Mutations in a minibinder against ribosomal protein bL21

The target is large ribosomal subunit protein bL21 from Solirubrobacter, possibly a single domain of it: MSYAVIKTGGKQYRVIEGQTLLIERLPDDVGATVALQPLLLAADGADAVFEGDGLANASVQAEIVAHERGPKLRVFKFKPKRGYKRRTGHRQELTRIRITSIG

The starting design is a helical minibinder of 74 residues: GMSKAELRRLIRRLRREFKRRQREFEEAMRRVLAAGEAKSEVEAMENPEVARKFDEFVAALFKIMATIAELKAQ

In silico complex, binder last:
């Protein structure tokens, strides 16, 4: 079993080979394979790598499965005496990926 | 603040803890799979005890990284 912590879009994700997950939107097309930046690489029975050439020369590969928008986020709206004109309803741009290899 | 010598000793202790947390996570994964509580490694990662062990392992990583950064800043 190979597993990792990756950093993308200013966030960290805990991943294993074969996992599908939603992350911050990537620019790549559906079906593309992308390399993601590891913070930690590990395999069962081996010392984890988080520094040095082992980390620098490694990658986490993923396939773009879909680009999705998250649910419309509507925070609690205030009803003041007079109406506010402000932008409401924001949907995160997300990308669904499948982890194809770690190492 | 801690001296360089104190930080180096702390880093050695944290590296031992990090290795221990890694082993504990991998043991939890093996136990869940061997017991048939999960049919795949992806499913095993959803097990609450496995997830907690992974979180503890990752927390140990970030403690090391933060302490190394403090040592380099001196």

The site on the target combines strand residues, including Tyr3, Arg14, Gln19, Leu39 and Leu40, with loop residues such as Met1, Ile16, Asp47, Ala48, Phe50 and Glu51. The binder's first and third helices cover much of it with hydrophobic side chains, while the second reaches the target's Met1, Ile16 and Gln19. Salt bridges link the binder's Arg15, Arg23, Arg30 and Asp55 to the target's Glu51, Asp47, Asp44 and Arg14, respectively.

All structures and binding outcomes here are predictions, with no experimental measurement behind them. Each step makes one mutation in the parent sequence, meaning the best design so far, and is judged against it.

Step 1. Mutating phenylalanine 25 to tryptophan, in the first helix, sends computed binding sharply down. Both rings pack against the target's Met1 and Tyr3, so the local partners do not explain the drop. Elsewhere, the binder's Gln22 loses its hold on the target's Ala48. The larger indole may shift how the helix sits, and the parent sequence keeps Phe25.

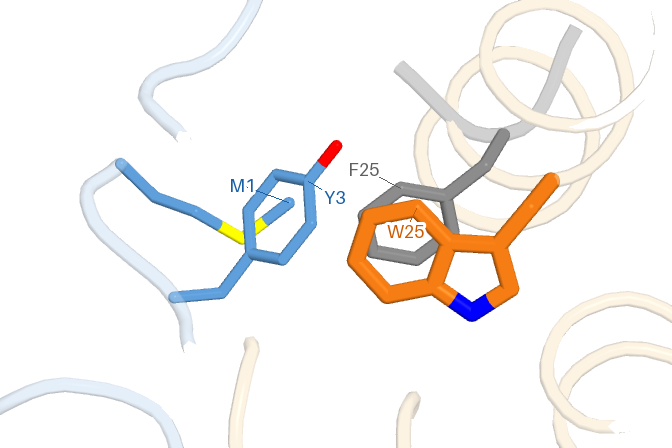
Phenylalanine 25 to tryptophan beside the target's Met1 and Tyr3, with the old side chain in gray, the new one in orange and target residues in blue. The close-ups each come from a single predicted structure, whose polar contacts are dashed; the text goes by what most predictions agree on, which may be fewer bonds.

Step 2. With valine 42 changed to alanine in the second helix, computed binding stays about level. Valine rests against the target's Ile16 and Gln19, whereas alanine retains only Gln19. A single methyl group appears to be enough here, but it brings no advantage and is not adopted.

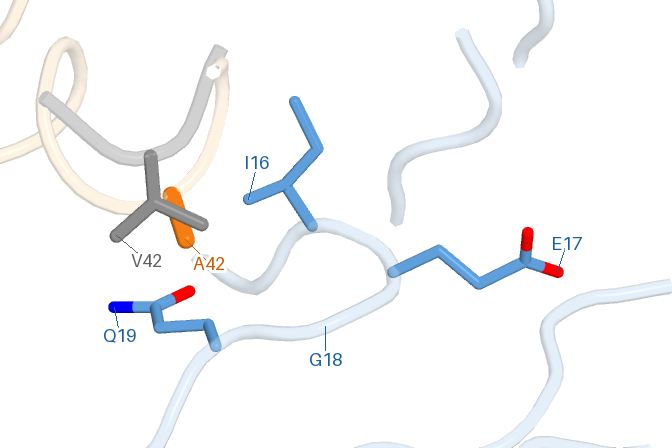
Valine 42 to alanine, with the target's Ile16, Glu17, Gly18 and Gln19.

Step 3. Arginine 15 to tyrosine, in the first helix, is predicted to leave binding much as it is. The salt bridge to the target's Glu51 gives way to packing against its Phe50. This could be an even trade, or neither contact may matter much. Arg15 stays.

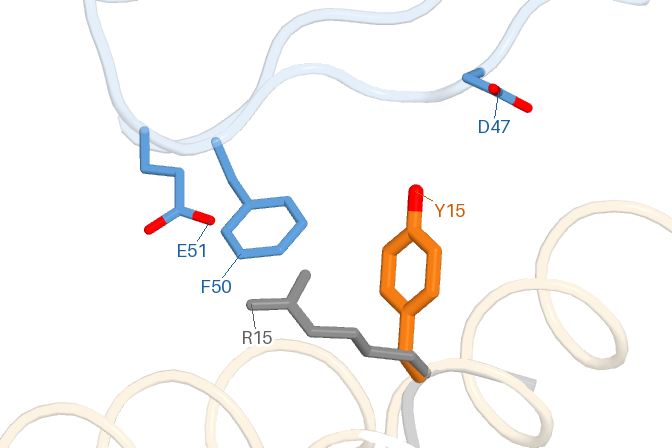
Arginine 15 to tyrosine, with the target's Asp47, Phe50 and Glu51.

Step 4. Replacing lysine 19 with serine, one helical turn along, makes no real difference to computed binding. The lysine only grazes the target's Asp47, and the short serine has no lasting partner. There is apparently little to lose at this position, and the parent sequence is unchanged.

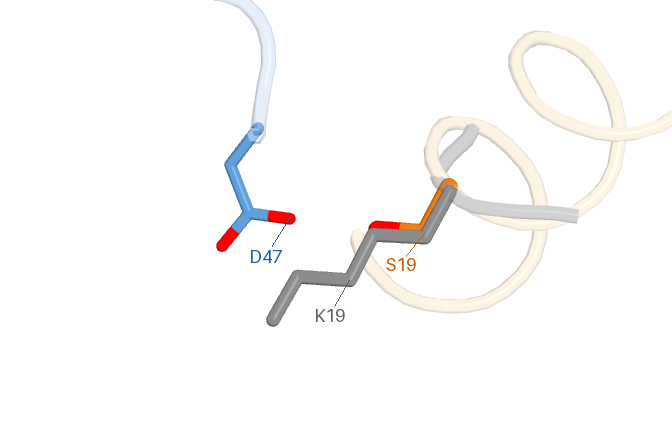
Lysine 19 to serine, with the target's Asp47.

Step 5. Phenylalanine 57 to aspartate, in the third helix, is predicted to diminish binding greatly. The phenyl ring lies against the target's Tyr3 and Leu40, while aspartate merely brushes Tyr3. The likely cost is twofold: hydrophobic packing disappears, and a carboxylate sits among side chains that cannot make up for the water it sheds. The mutation is dropped.

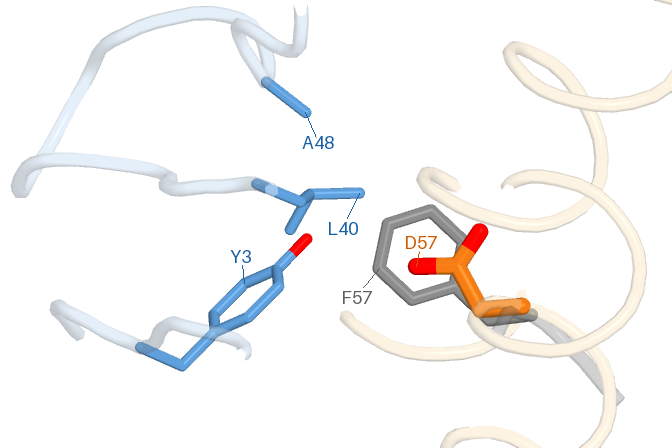
Phenylalanine 57 to aspartate, with the target's Tyr3, Leu40 and Ala48.

Step 6. Computed binding holds steady when isoleucine 64, farther along the third helix, is mutated to aspartate. Isoleucine packs against the target's Phe50, and aspartate makes no persistent contact. The binder's Met65 now meets Phe50, which may compensate and help explain why a charge is tolerated here but not at position 57. The parent sequence retains Ile64.

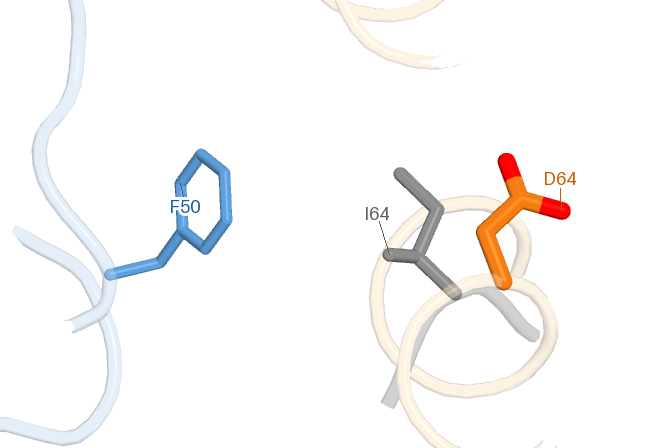
Isoleucine 64 to aspartate, with the target's Phe50.

Step 7. On mutating valine 42 to glycine, computed binding goes down. Packing against the target's Gln19 is gone, and only a glancing contact with its Ile16 remains. Since alanine keeps Gln19 and is tolerated, the position seems to need at least a small side chain. Glycine's flexibility may also weaken the second helix. Val42 remains.

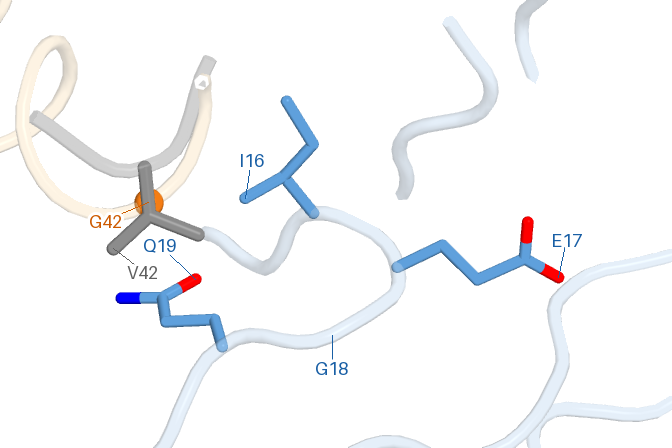
Valine 42 to glycine, with the target's Ile16, Glu17, Gly18 and Gln19.

Step 8. Arginine 23 to glutamate reverses a charge on the first helix and leaves computed binding essentially unchanged. The salt bridge with the target's Asp47 breaks, and glutamate finds no stable partner. Ion pairs exposed to water often contribute little, which may be the case at this loop. The mutation is not carried forward.

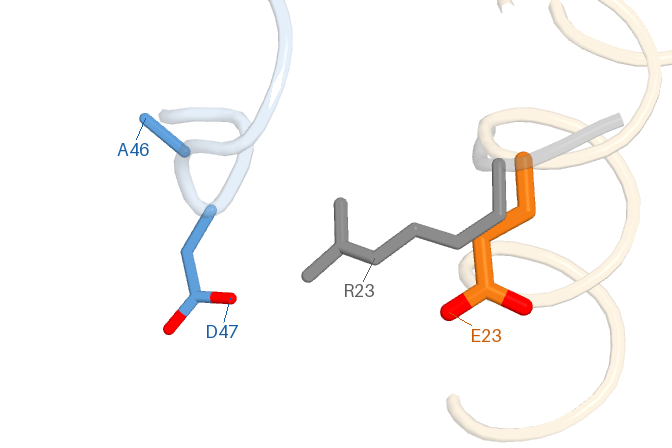
Arginine 23 to glutamate, with the target's Ala46 and Asp47.

Step 9. The opposite reversal, glutamate 41 to arginine in the second helix, is also predicted to be neutral for binding. Either side chain packs against the target's Met1, suggesting that the contact relies on their methylene groups more than their charge. The binder's Arg30 loses its salt bridge to the target's Asp44 without evident cost. Glu41 stays.

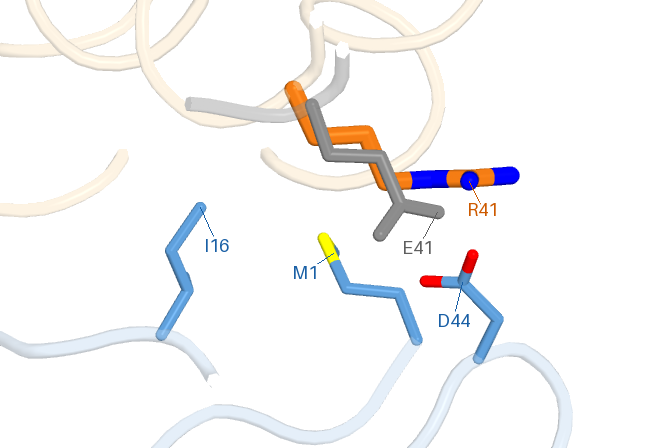
Glutamate 41 to arginine, with the target's Met1, Ile16 and Asp44.

Step 10. Changing phenylalanine 57 to methionine has little effect on computed binding. Methionine gives up the target's Leu40 but still packs against its Tyr3. Set beside the aspartate result, this suggests that a flexible hydrophobic chain can stand in for the ring. With nothing gained, the parent sequence keeps Phe57.

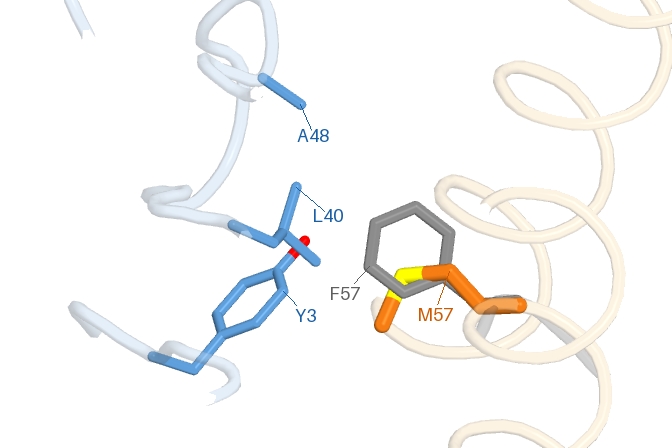
Phenylalanine 57 to methionine, with the target's Tyr3, Leu40 and Ala48.

Step 11. For glutamate 26 to methionine, in the first helix, computed binding is about the same. Glutamate packs against the target's Tyr3 and Asp44 and hydrogen bonds to Tyr3 and the Gly45 backbone, though Asp44 carries a like charge. Methionine simply packs against the target's Met1 and Tyr3. New hydrophobic contact and relief from repulsion may offset the lost hydrogen bonds. Glu26 is retained.

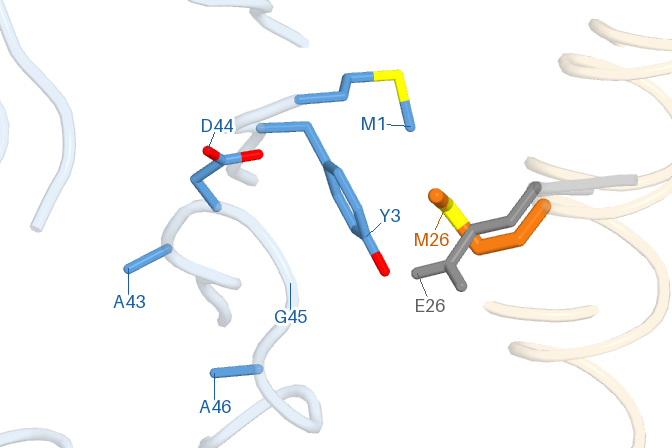
Glutamate 26 to methionine, with the target's Met1, Tyr3, Asp44 and Gly45 among the residues drawn.

Step 12. Arginine 15 to isoleucine is predicted neither to boost nor to diminish binding appreciably. The salt bridge to the target's Glu51 vanishes, and this time no steady contact replaces it. Together with the tyrosine result, that points to a dispensable bridge. The parent sequence is still the starting design.

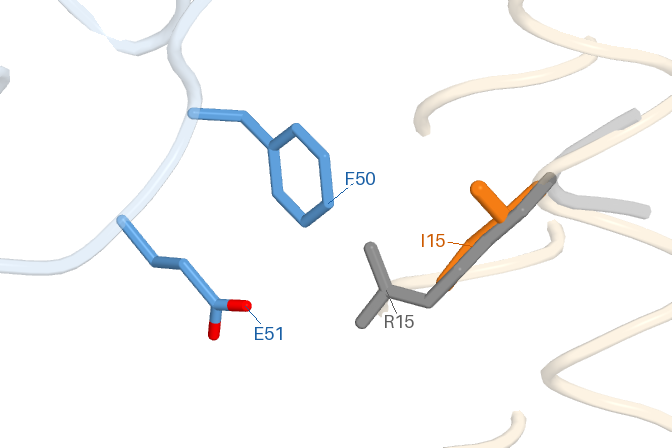
Arginine 15 to isoleucine, with the target's Phe50 and Glu51.

Step 13. Computed binding goes down steeply with phenylalanine 57 to tryptophan. The indole keeps the target's Leu40 and reaches its Ala42, but no longer packs against Tyr3. The binder's Gln22 also loses its contacts with the target's Tyr3 and Ala48. Across the variants at position 57, phenylalanine and methionine pack on Tyr3 while aspartate and tryptophan do not, so a fit against that ring is plausibly the requirement. Tryptophan is discarded.

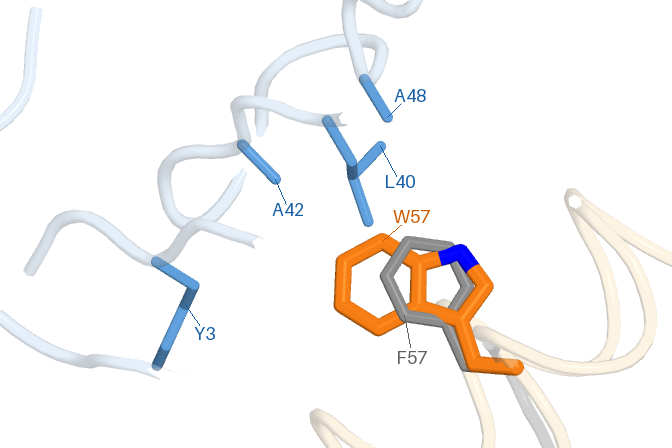
Phenylalanine 57 to tryptophan, with the target's Tyr3, Leu40, Ala42 and Ala48.

Step 14. Alanine 51 to glutamine, in the third helix, is predicted to boost binding. Neither residue makes steady contact with the target. Elsewhere, the binder's Phe62 gains packing against the target's Gln12, and the binder's Arg23 loses its salt bridge to Asp47. Both shifts also accompany neutral and harmful mutations, so the contacts leave the gain unexplained. Gln51 enters the parent sequence.

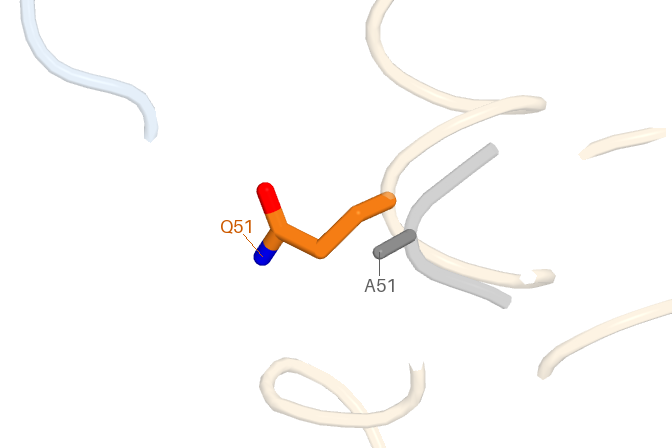
Alanine 51 to glutamine, with no target residue near enough to be drawn.

Step 15. When isoleucine 68 is mutated to phenylalanine in this new parent sequence, computed binding goes up. Isoleucine, late in the third helix, only skims the target's Phe50 and Glu51, whereas the longer aromatic side chain packs against Phe50. That extra hydrophobic cover is a likely source of the gain. The interface also readjusts: the binder's Phe25 and Glu41 meet the target's Arg14, while the binder's Gln22 loses hydrogen bonds to the target's Tyr3 and the Ala46 and Ala48 backbone. Phe68 is carried forward with Gln51.

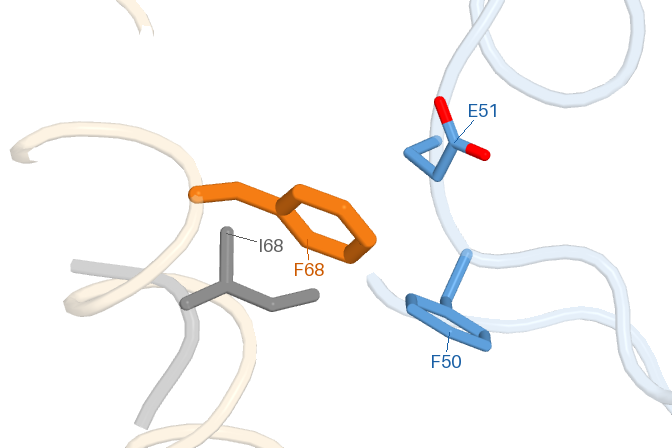
Isoleucine 68 to phenylalanine, with the target's Phe50 and Glu51.

Step 16. Phenylalanine 54 to histidine, in the third helix, is predicted to diminish binding severely. In the parent sequence, the ring nestles against the target's Val5, Gln12, Tyr13 and Arg14. With histidine, the binder cannot be placed on the target reliably, so its new contacts are unknown. A smaller, more polar ring presumably fills this spot poorly. Phe54 stays.

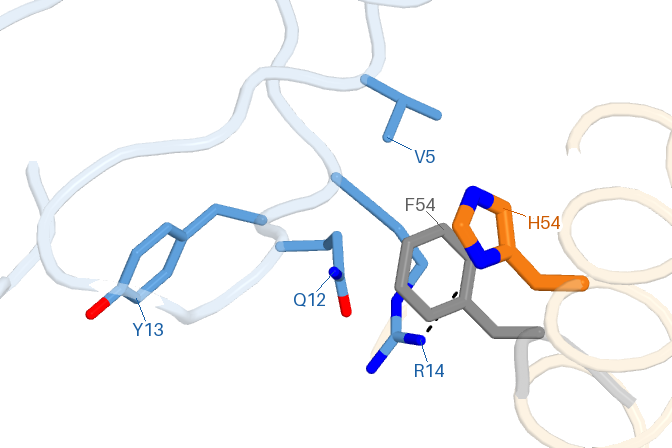
Phenylalanine 54 to histidine, with the target's Val5, Gln12, Tyr13 and Arg14.

The best design overall combines alanine 51 to glutamine with isoleucine 68 to phenylalanine. Its predicted binding exceeds that of the starting design, and its interface is modelled with confidence.

Its sequence is: GMSKAELRRLIRRLRREFKRRQREFEEAMRRVLAAGEAKSEVEAMENPEVQRKFDEFVAALFKIMATFAELKAQ

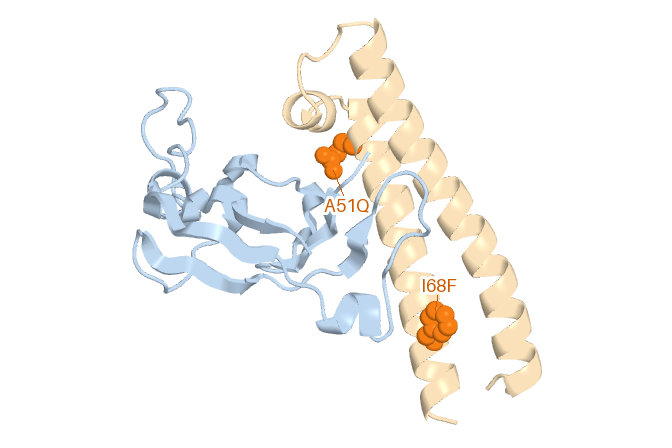
The whole final complex, with the target in pale blue, the binder in pale orange and the side chains that differ from the start as orange spheres.

For this target, the predictions favor closely fitted hydrophobic side chains over the strands. Binder position 54 suits phenylalanine, against the target's Val5 and its Gln12 to Arg14 stretch. Position 57 suits phenylalanine or methionine, packed on the target's Tyr3, and position 25 prefers phenylalanine to tryptophan beside the same ring. Position 42 needs at least a methyl group facing the target's Gln19.

The predictions also favor phenylalanine at binder position 68, where it joins Phe18, Leu61 and Ile64 around the target's Phe50, and glutamine at position 51, for reasons that remain unclear. The binder's Phe18, Leu61 and Phe62 cover the target's Leu39 and Leu40 between them, but their importance is untested. Binder positions 15, 19, 23, 26, 41 and 64 tolerate the single mutations tried, and the salt bridges to the target's acidic loop residues appear optional. The mutations to avoid, as modelled, are tryptophan at 25 or 57, aspartate at 57, histidine at 54 and glycine at 42.